# A minibinder for a helix-turn-helix protein

The target is a helix-turn-helix type 11 domain-containing protein from Comamonadaceae, or possibly one domain of it.

Target sequence: MTFVRPPEKTPEKTLEKTPEKTPNLIITLLRAAPDATISELAQKLGKSDSAIERAIRKLRAEGKLTRIGPAKGGRWQVMG

Starting binder, 89 residues: SLPYERRLARLMRRANNLIDEAEDLLDNDDPAYSRTLDQAMDVLDNIDRTLKKVAGDPRAYRKWKRKERRAFAKLDRVYDKVAAKRAAQ

In silico complex, binder last:
């Protein structure tokens, strides 16, 4: 199945829909699976672990994501 | 190797310029800093992929890997500034 290229700005009103950026995709995945690991996110997004780590660091710096519990075995809380 | 090094030079200039631009936007509290950082990260990912093409030239690989590490350090400093400005609000 081939998806038609989305309209550049949604017919509705010029809307946005820019291509999903890695940080936004991470947020979507972590809302659905808060215990996902860096490696799982990397695999799902077709990115290196390092790319996921950088995007998560940005999200944490912006206050959009926080870690609950330990680095190993904890989970992510999406803020907002 | 020389064609890949020319590409790495262009990509590195673009990554560094984007990081600098993002920091300037952040200093002026312009929310565009955030998507500018995303663009810089995409260019850095492209640099990573291009570095694999020079892996057979150890001197070139070490040179460009060092430049990439410096760009990542600069990016980390901007992230620290984002966090500091948010904490000051």
């Amino acid at each position: 199945m081939t998806f038609v290229r989305p309209p550049e700005k949604t017919p509705e009103k010029t809307l946005e829909k820019t291509p999903e950026k890695t940080p936004n995709l991470i947020i979507t995945l972590l809302r659905a699976a808060p215990d996902a690991t860096i490696s799982e996110l990397a695999q799902k997004l077709g990115k290196s672990d390092s790319a996921i780590e950088r995007a998560i660091r940005k999200l944490r710096a912006e206050g959009k994501l926080t870690r609950i519990g330990p680095a190993k075995g904890g989970r992510w809380q999406v803020m907002g | 190797s020389l064609p890949y090094e020319r590409r790495l030079a262009r990509l590195m200039r673009r990554a560094n310029n984007l990081i600098d631009e993002a920091e300037d936007l952040l200093d002026n509290d312009d929310p565009a800093y955030s998507r500018t950082l995303d663009q810089a990260m995409d260019v850095l990912d492209n640099i990573d992929r291009t570095l694999k093409k020079v892996a057979g030239d150890p001197r070139a690989y070490r040179k460009w890997k060092r430049k990439e590490r410096r760009a990542f350090a600069k990016l980390d400093r901007v992230y620290d500034k984002v966090a500091a400005k948010r904490a000051a609000q």

Nothing here is measured in a lab: every structure and every outcome is a computed prediction.

## Target R54 and the basic residues beside it

The first mutant pairs L44→F, in the binder's helix 2, with F72→S, in helix 3. In the starting design, our reference, L44 has no consistent contact with the target, while F72 lies against target R54. The mutant's predicted binding outperforms the reference. F44 now rests on R54, which S72 only grazes. Binder D48 gains a salt bridge to R54 and a hydrogen bond to target S48, and binder K65 bonds to target S50, while binder Y33 and S34 lose their hydrogen bonds. Moving the ring to helix 2 may give R54 a better seat, though neither mutation can be credited alone. Both carry forward into the new reference.

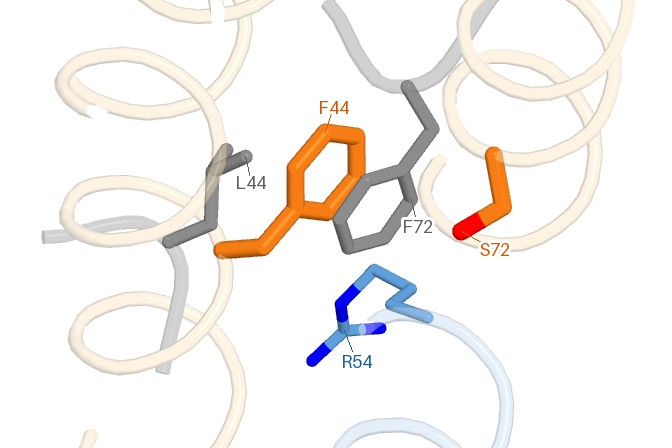
L44→F and F72→S beside target R54, with old side chains in gray, new ones in orange and target residues in blue. These views use one predicted model apiece and draw its polar contacts as dashes; the text goes by what most predictions agree on, which may be fewer bonds.

Next is D80→E in helix 3, where the aspartate forms a salt bridge with target R57. With this mutation, the binder appears in the model to bind about as tightly. The longer E80 finds no lasting partner, which suggests the bridge is dispensable. The reference keeps D80.

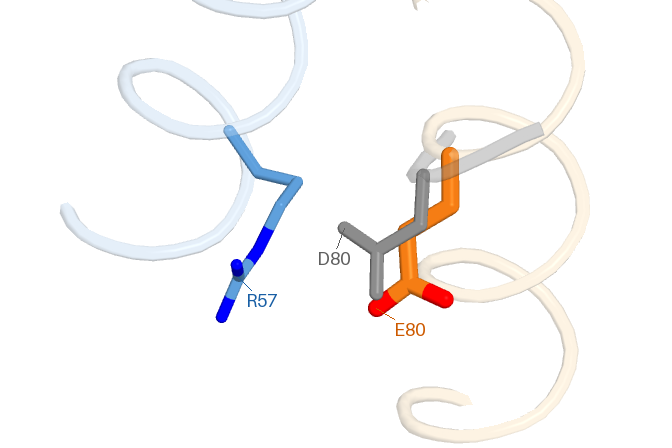
D80→E beside target R57.

D38→N removes the charge from a helix 2 residue that makes a salt bridge with target K58. Per the model, binding moves neither up nor down. N38 still hydrogen-bonds to K58, so a neutral polar group of similar size seems sufficient. D38 stays.

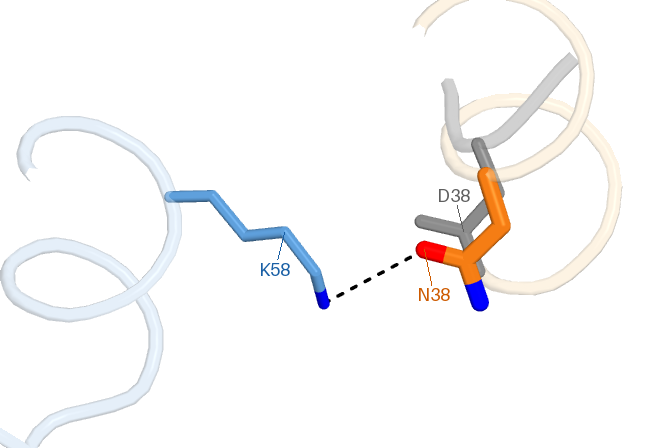
D38→N beside target K58.

F44→E and Y79→K replace two aromatics with charged residues. Binder F44 covers target R54, and Y79, in helix 3, lies across target R57, K58 and A61. Swapped into the reference, the pair severely impairs predicted binding. The model cannot place this binder reliably, so there are no new contacts to read. Lost ring surface, or a lysine set among positive charges, could be responsible. Neither mutation is kept.

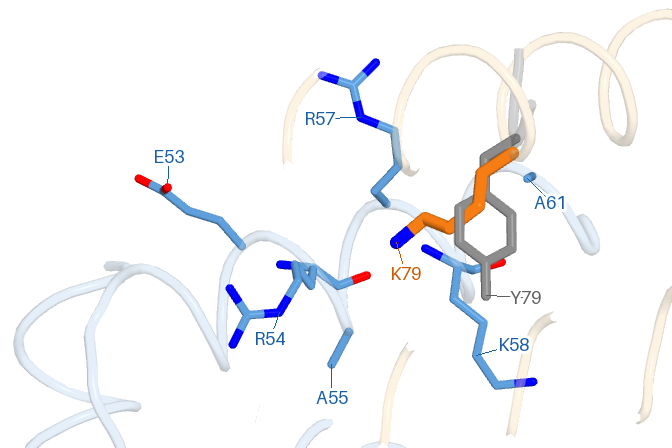
Y79→K, laid onto the reference pose, with target E53, R54, A55, R57, K58 and A61.

E68→Y and V82→W put large rings on helix 3, where E68 has a salt bridge to target R54 and V82 touches target A61. This mutant's predicted binding underperforms the reference. Y68 leans on target S50 and hydrogen-bonds to R54, W82 spans target A61 and E62, and binder R86 bonds to the A61 backbone. The added contacts may not repay the lost charge pair, but the two mutations cannot be separated. Both are dropped.

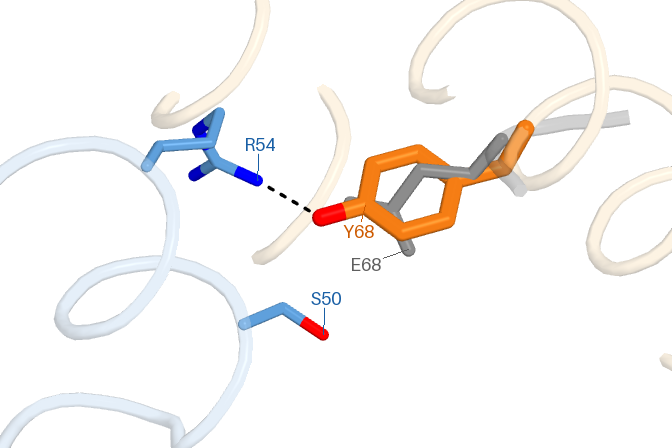
E68→Y beside target S50 and R54.

D48→Q and E68→Q neutralize two binder acids that form salt bridges with target R54; D48 also hydrogen-bonds to target S48. With both mutations, the modelled binder appears to bind far less tightly. It shifts position, Q48 bonds to target S50 and E53, and Q68 has no regular partner. Binder F44 leaves R54, which pairs with binder D42 instead. The original acids probably help hold the helices in register around that arginine, and they stay.

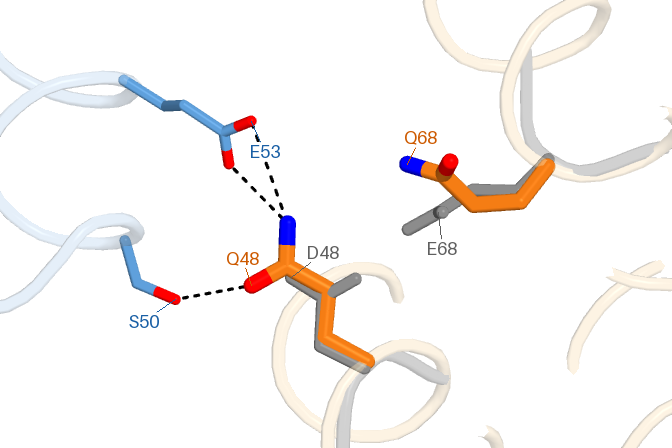
D48→Q and E68→Q with target S50 and E53, the old binder laid onto the new pose.

## The target face spanning P23, S50 and K58

M41→Y changes a helix 2 residue that sits against target R54 and A55. Per the model, binding moves upward. Y41 keeps those contacts and extends to target P23 and K58, while binder R86 settles against target G63. Binder D48 loses its bond to target S48, binder A83 leaves target A61, and binder D38 comes near the like-charged target E62. The gain plausibly comes from the broad ring, since proline and the hydrocarbon stems of arginine and lysine all offer it nonpolar surface. Y41 joins the reference.

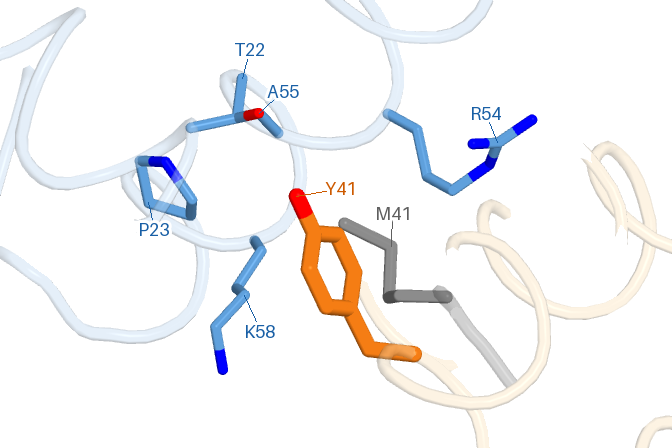
M41→Y with target T22, P23, R54, A55 and K58.

L75→F enlarges a helix 3 side chain that rests on target R54. Swapped into the reference, it does not appreciably alter predicted binding. F75 touches the same arginine, binder E68 gains a hydrogen bond to target S50, and binder D76 approaches the like-charged target E53. Phenylalanine seems to fit while offering no net advantage, and L75 remains.

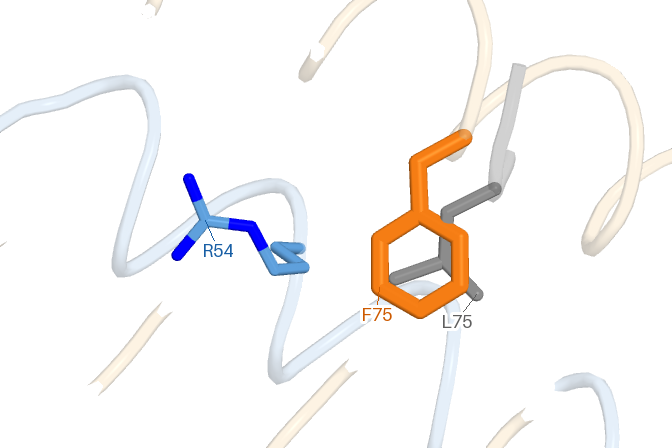
L75→F beside target R54.

K65→E reverses the charge of a helix 3 residue that hydrogen-bonds to target S50. The mutant's predicted binding parallels the reference. E65 makes no persistent contact, so this bond at the edge of the interface probably contributes little. The reference is unchanged.

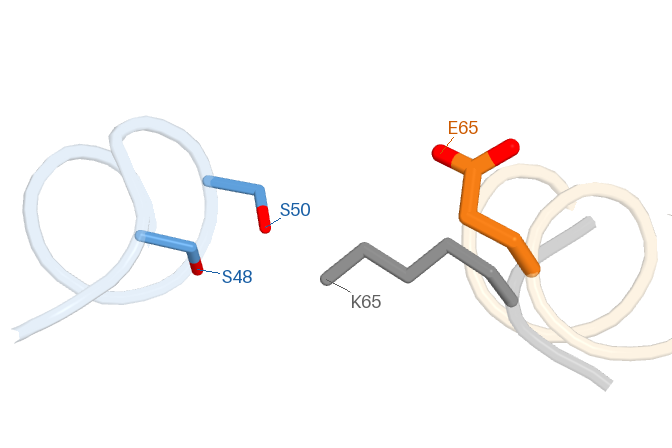
K65→E with target S48 and S50.

Y41→G removes the binder side chain that spans target P23, R54, A55 and K58. With glycine there, the binder is predicted to bind less tightly. G41 hardly reaches R54, and the binder shifts: its S34 and L37 engage target K58, while its K65 and S72 lose hydrogen bonds to target S50 and R54. The missing ring is the likely cause, and glycine may also loosen the helix. Y41 is retained.

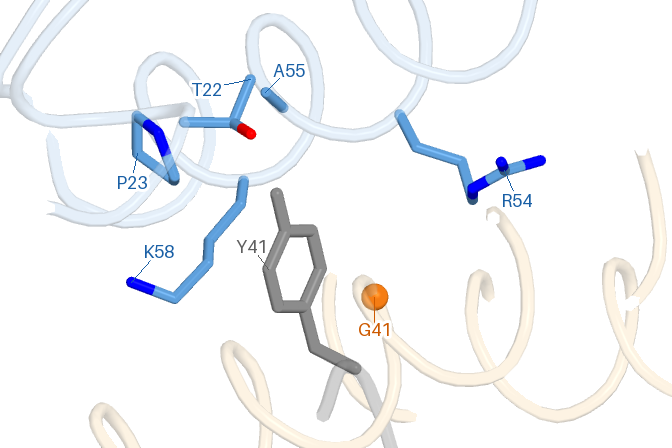
Y41→G with target T22, P23, R54, A55 and K58.

Y79→L puts an aliphatic residue in place of the binder ring lying over target R57, K58 and A61. Per the model, binding moves sharply downward. L79 touches the same residues, so its partners alone do not explain the drop. Elsewhere, binder Y41 loses target P23, and binder S34 and L37 move onto K58. A flat ring may support the long basic side chains in a way leucine cannot, which would also fit the earlier mutant containing Y79→K. The tyrosine stays.

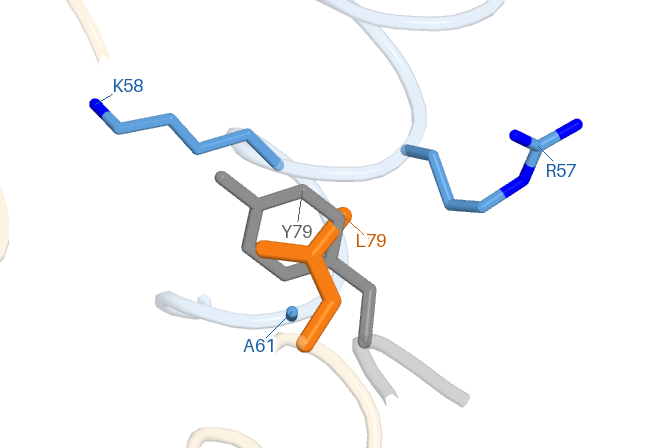
Y79→L with target R57, K58 and A61.

## Target E62 and the surface leading to it

D38→S shortens the binder residue that pairs with target K58 and sits close to target E62. Swapped into the reference, it impairs predicted binding. S38 scarcely meets K58, and binder R86 loses its contacts with target E62 and G63. Asparagine was tolerated in an earlier reference, so reaching the lysine seems to matter more than carrying a charge. D38 is kept.

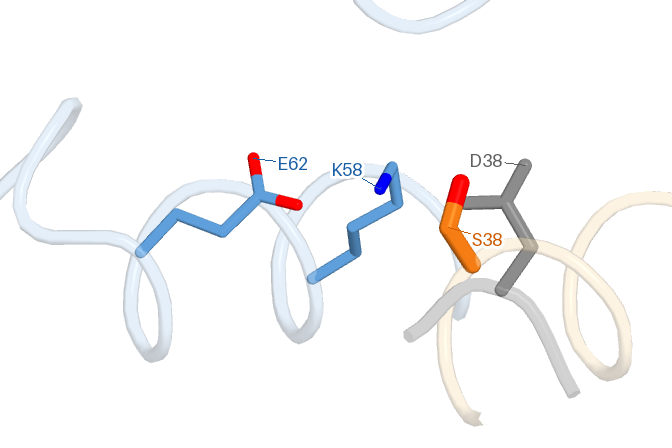
D38→S with target K58 and E62.

R86→F alters the far end of helix 3, where the arginine hydrogen-bonds to the backbone of target E62 and lies against target G63. This mutant's predicted binding falls far below the reference. F86 only brushes target A61. A phenyl ring cannot donate that hydrogen bond and may be poorly suited to the exposed end of a target helix. The mutation is discarded.

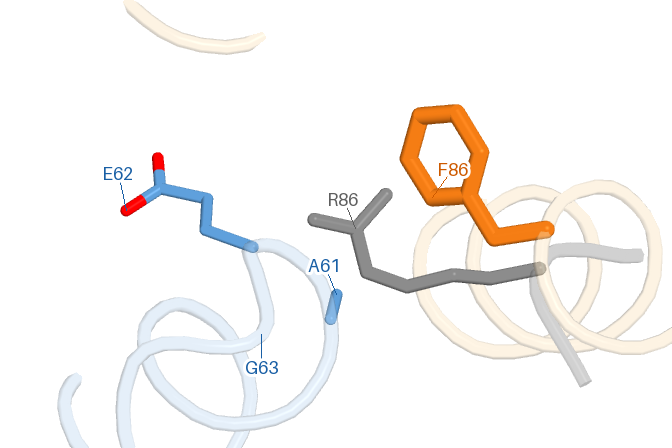
R86→F with target A61, E62 and G63.

L75→Q and R86→Y come together, replacing the binder leucine on target R54 and the binder arginine at target E62 and G63. With this pair, the modelled binder appears to bind much less tightly. Q75 makes only glancing contact with R54, and Y86 rests on E62 without the backbone bond. Binder Y41 also gives up target K58 and picks up T22. Given R86→F, the ring at 86 might account for the loss, leaving glutamine's effect uncertain. Neither is adopted.

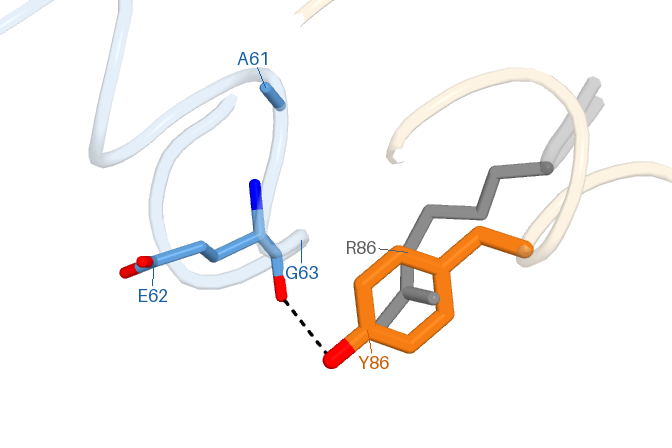
R86→Y with target A61, E62 and G63.

Y41→W enlarges the binder ring that covers target P23, R54, A55 and K58. Per the model, binding moves steeply downward. W41 keeps R54 and A55 but exchanges P23 and K58 for target T22 and A51. Binder S72 and L75 lose contacts with R54, binder Y79 leaves target R57, and binder R49 nears the like-charged target K47. Tryptophan may be bulky enough to lever helix 3 away, whereas methionine and glycine seem to underfill the site. Y41 remains.

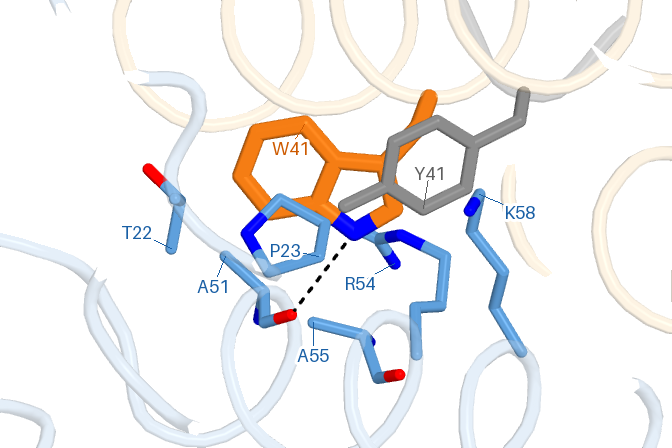
Y41→W with target T22, P23, A51, R54, A55 and K58.

D38→S returns alongside V82→E, changing the binder's partners for target K58 and A61, respectively. Swapped into the reference, the two greatly impair predicted binding, and no trustworthy arrangement of the complex emerges. Serine alone costs less, so E82 probably adds to the damage, perhaps by putting a charge against alanine and near target E62. The reference keeps both original residues.

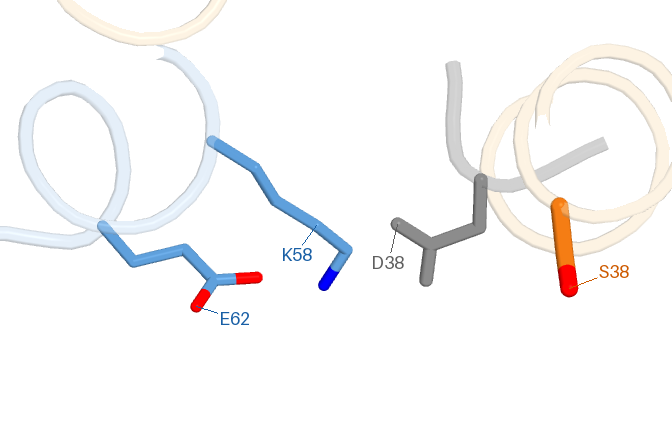
D38→S with target K58 and E62.

## Binder helix 3 along target R57

D76→I makes a helix 3 position hydrophobic; the aspartate lies against target R57 and forms a salt bridge with it. The mutant's predicted binding outperforms the reference. I76 nestles against target E53, R54 and R57. Binder S72 now also rests on R54 and binder E68 bonds to target S50, although binder R86 loses its backbone bond to target E62. Covering the stems of charged residues seems worth more here than the salt bridge, and removing an acid near E53 may help. I76 enters the reference.

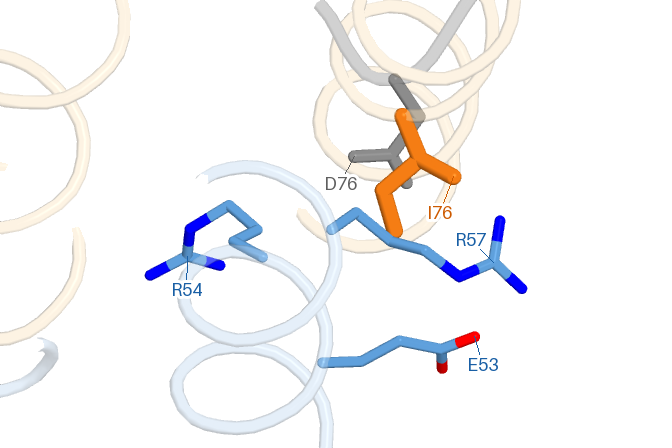
D76→I with target E53, R54 and R57.

L75→W places the largest ring next door, where the binder's leucine touches target R54. With this mutation, the binder is predicted to bind far less tightly. W75 still meets R54, but binder Y41 loses target P23 and binder K65 loses target S50. Since phenylalanine was tolerated in an earlier reference, tryptophan may exceed the available room. L75 stays.

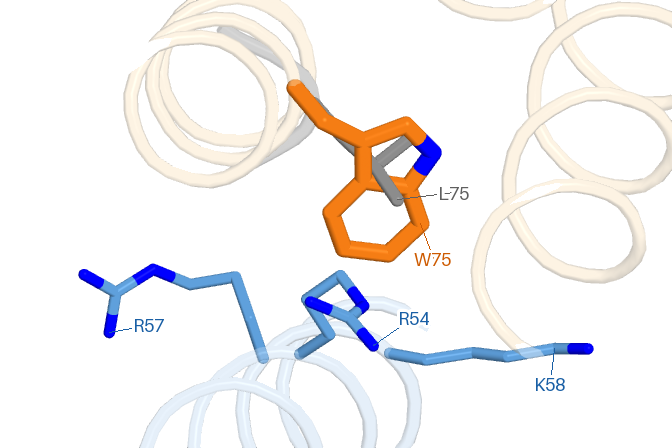
L75→W with target R54, R57 and K58.

D80→F replaces the binder acid that pairs with target R57. Per the model, binding moves far downward. F80 lies against target A61, binder D38 loses its salt bridge to target K58, and binder E68 loses its bond to target S50. D80→E gave up the R57 bridge at no evident cost, so the likelier problem is a bulky hydrophobic ring disturbing the fit. D80 is retained.

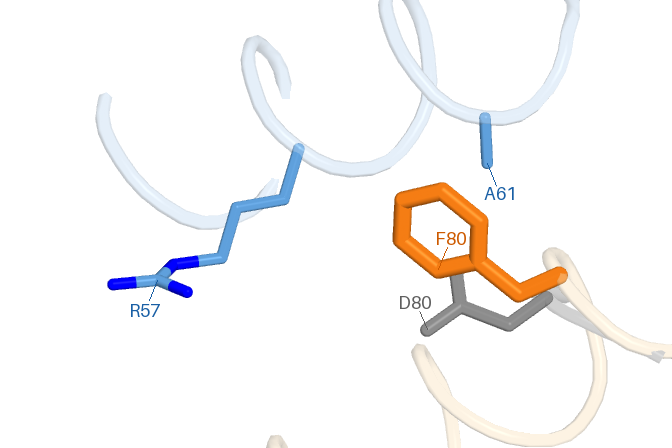
D80→F with target R57 and A61, the old binder laid onto the new pose.

## What the predictions favor

The best design carries M41→Y, L44→F, F72→S and D76→I. Its predicted binding is far better than the starting design's, and its interface is modelled with confidence.

Final sequence: SLPYERRLARLMRRANNLIDEAEDLLDNDDPAYSRTLDQAYDVFDNIDRTLKKVAGDPRAYRKWKRKERRASAKLIRVYDKVAAKRAAQ

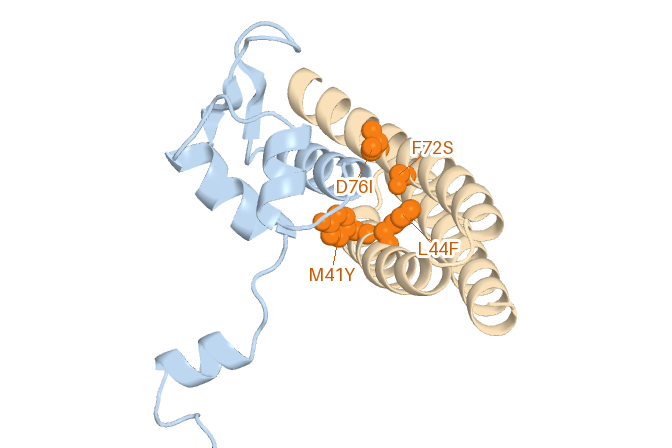
The final complex, with the target in pale blue, the binder in pale orange and the side chains that differ from the start as orange spheres.

The predictions favor treating target R54, R57 and K58 as both charges and nonpolar surfaces. R54 is the center: binder Y41, F44, S72, L75 and I76 surround it, while binder D48 and E68 pair with its charge. F44 and S72 are supported only as a pair, as are the two acids. Tyrosine is the best residue tried at binder position 41, where it reaches target P23 and K58, and at 79, where it covers target R57, K58 and A61. Position 76 prefers isoleucine to aspartate, and 75 accepts leucine or phenylalanine.

Toward the edges, binder position 38 needs a polar group that reaches target K58, either aspartate or asparagine. Position 80 accepts either acid, and 65 tolerates charge reversal. Valine remains the best tried at 82. Arginine is preferred to a ring at 86, although its backbone bond is absent from the final design.

The predictions argue against tryptophan at binder positions 41 and 75, phenylalanine at 80 and 86, glycine at 41, serine at 38 and leucine at 79. They also disfavor neutralizing both 48 and 68, and probably an acid at 82.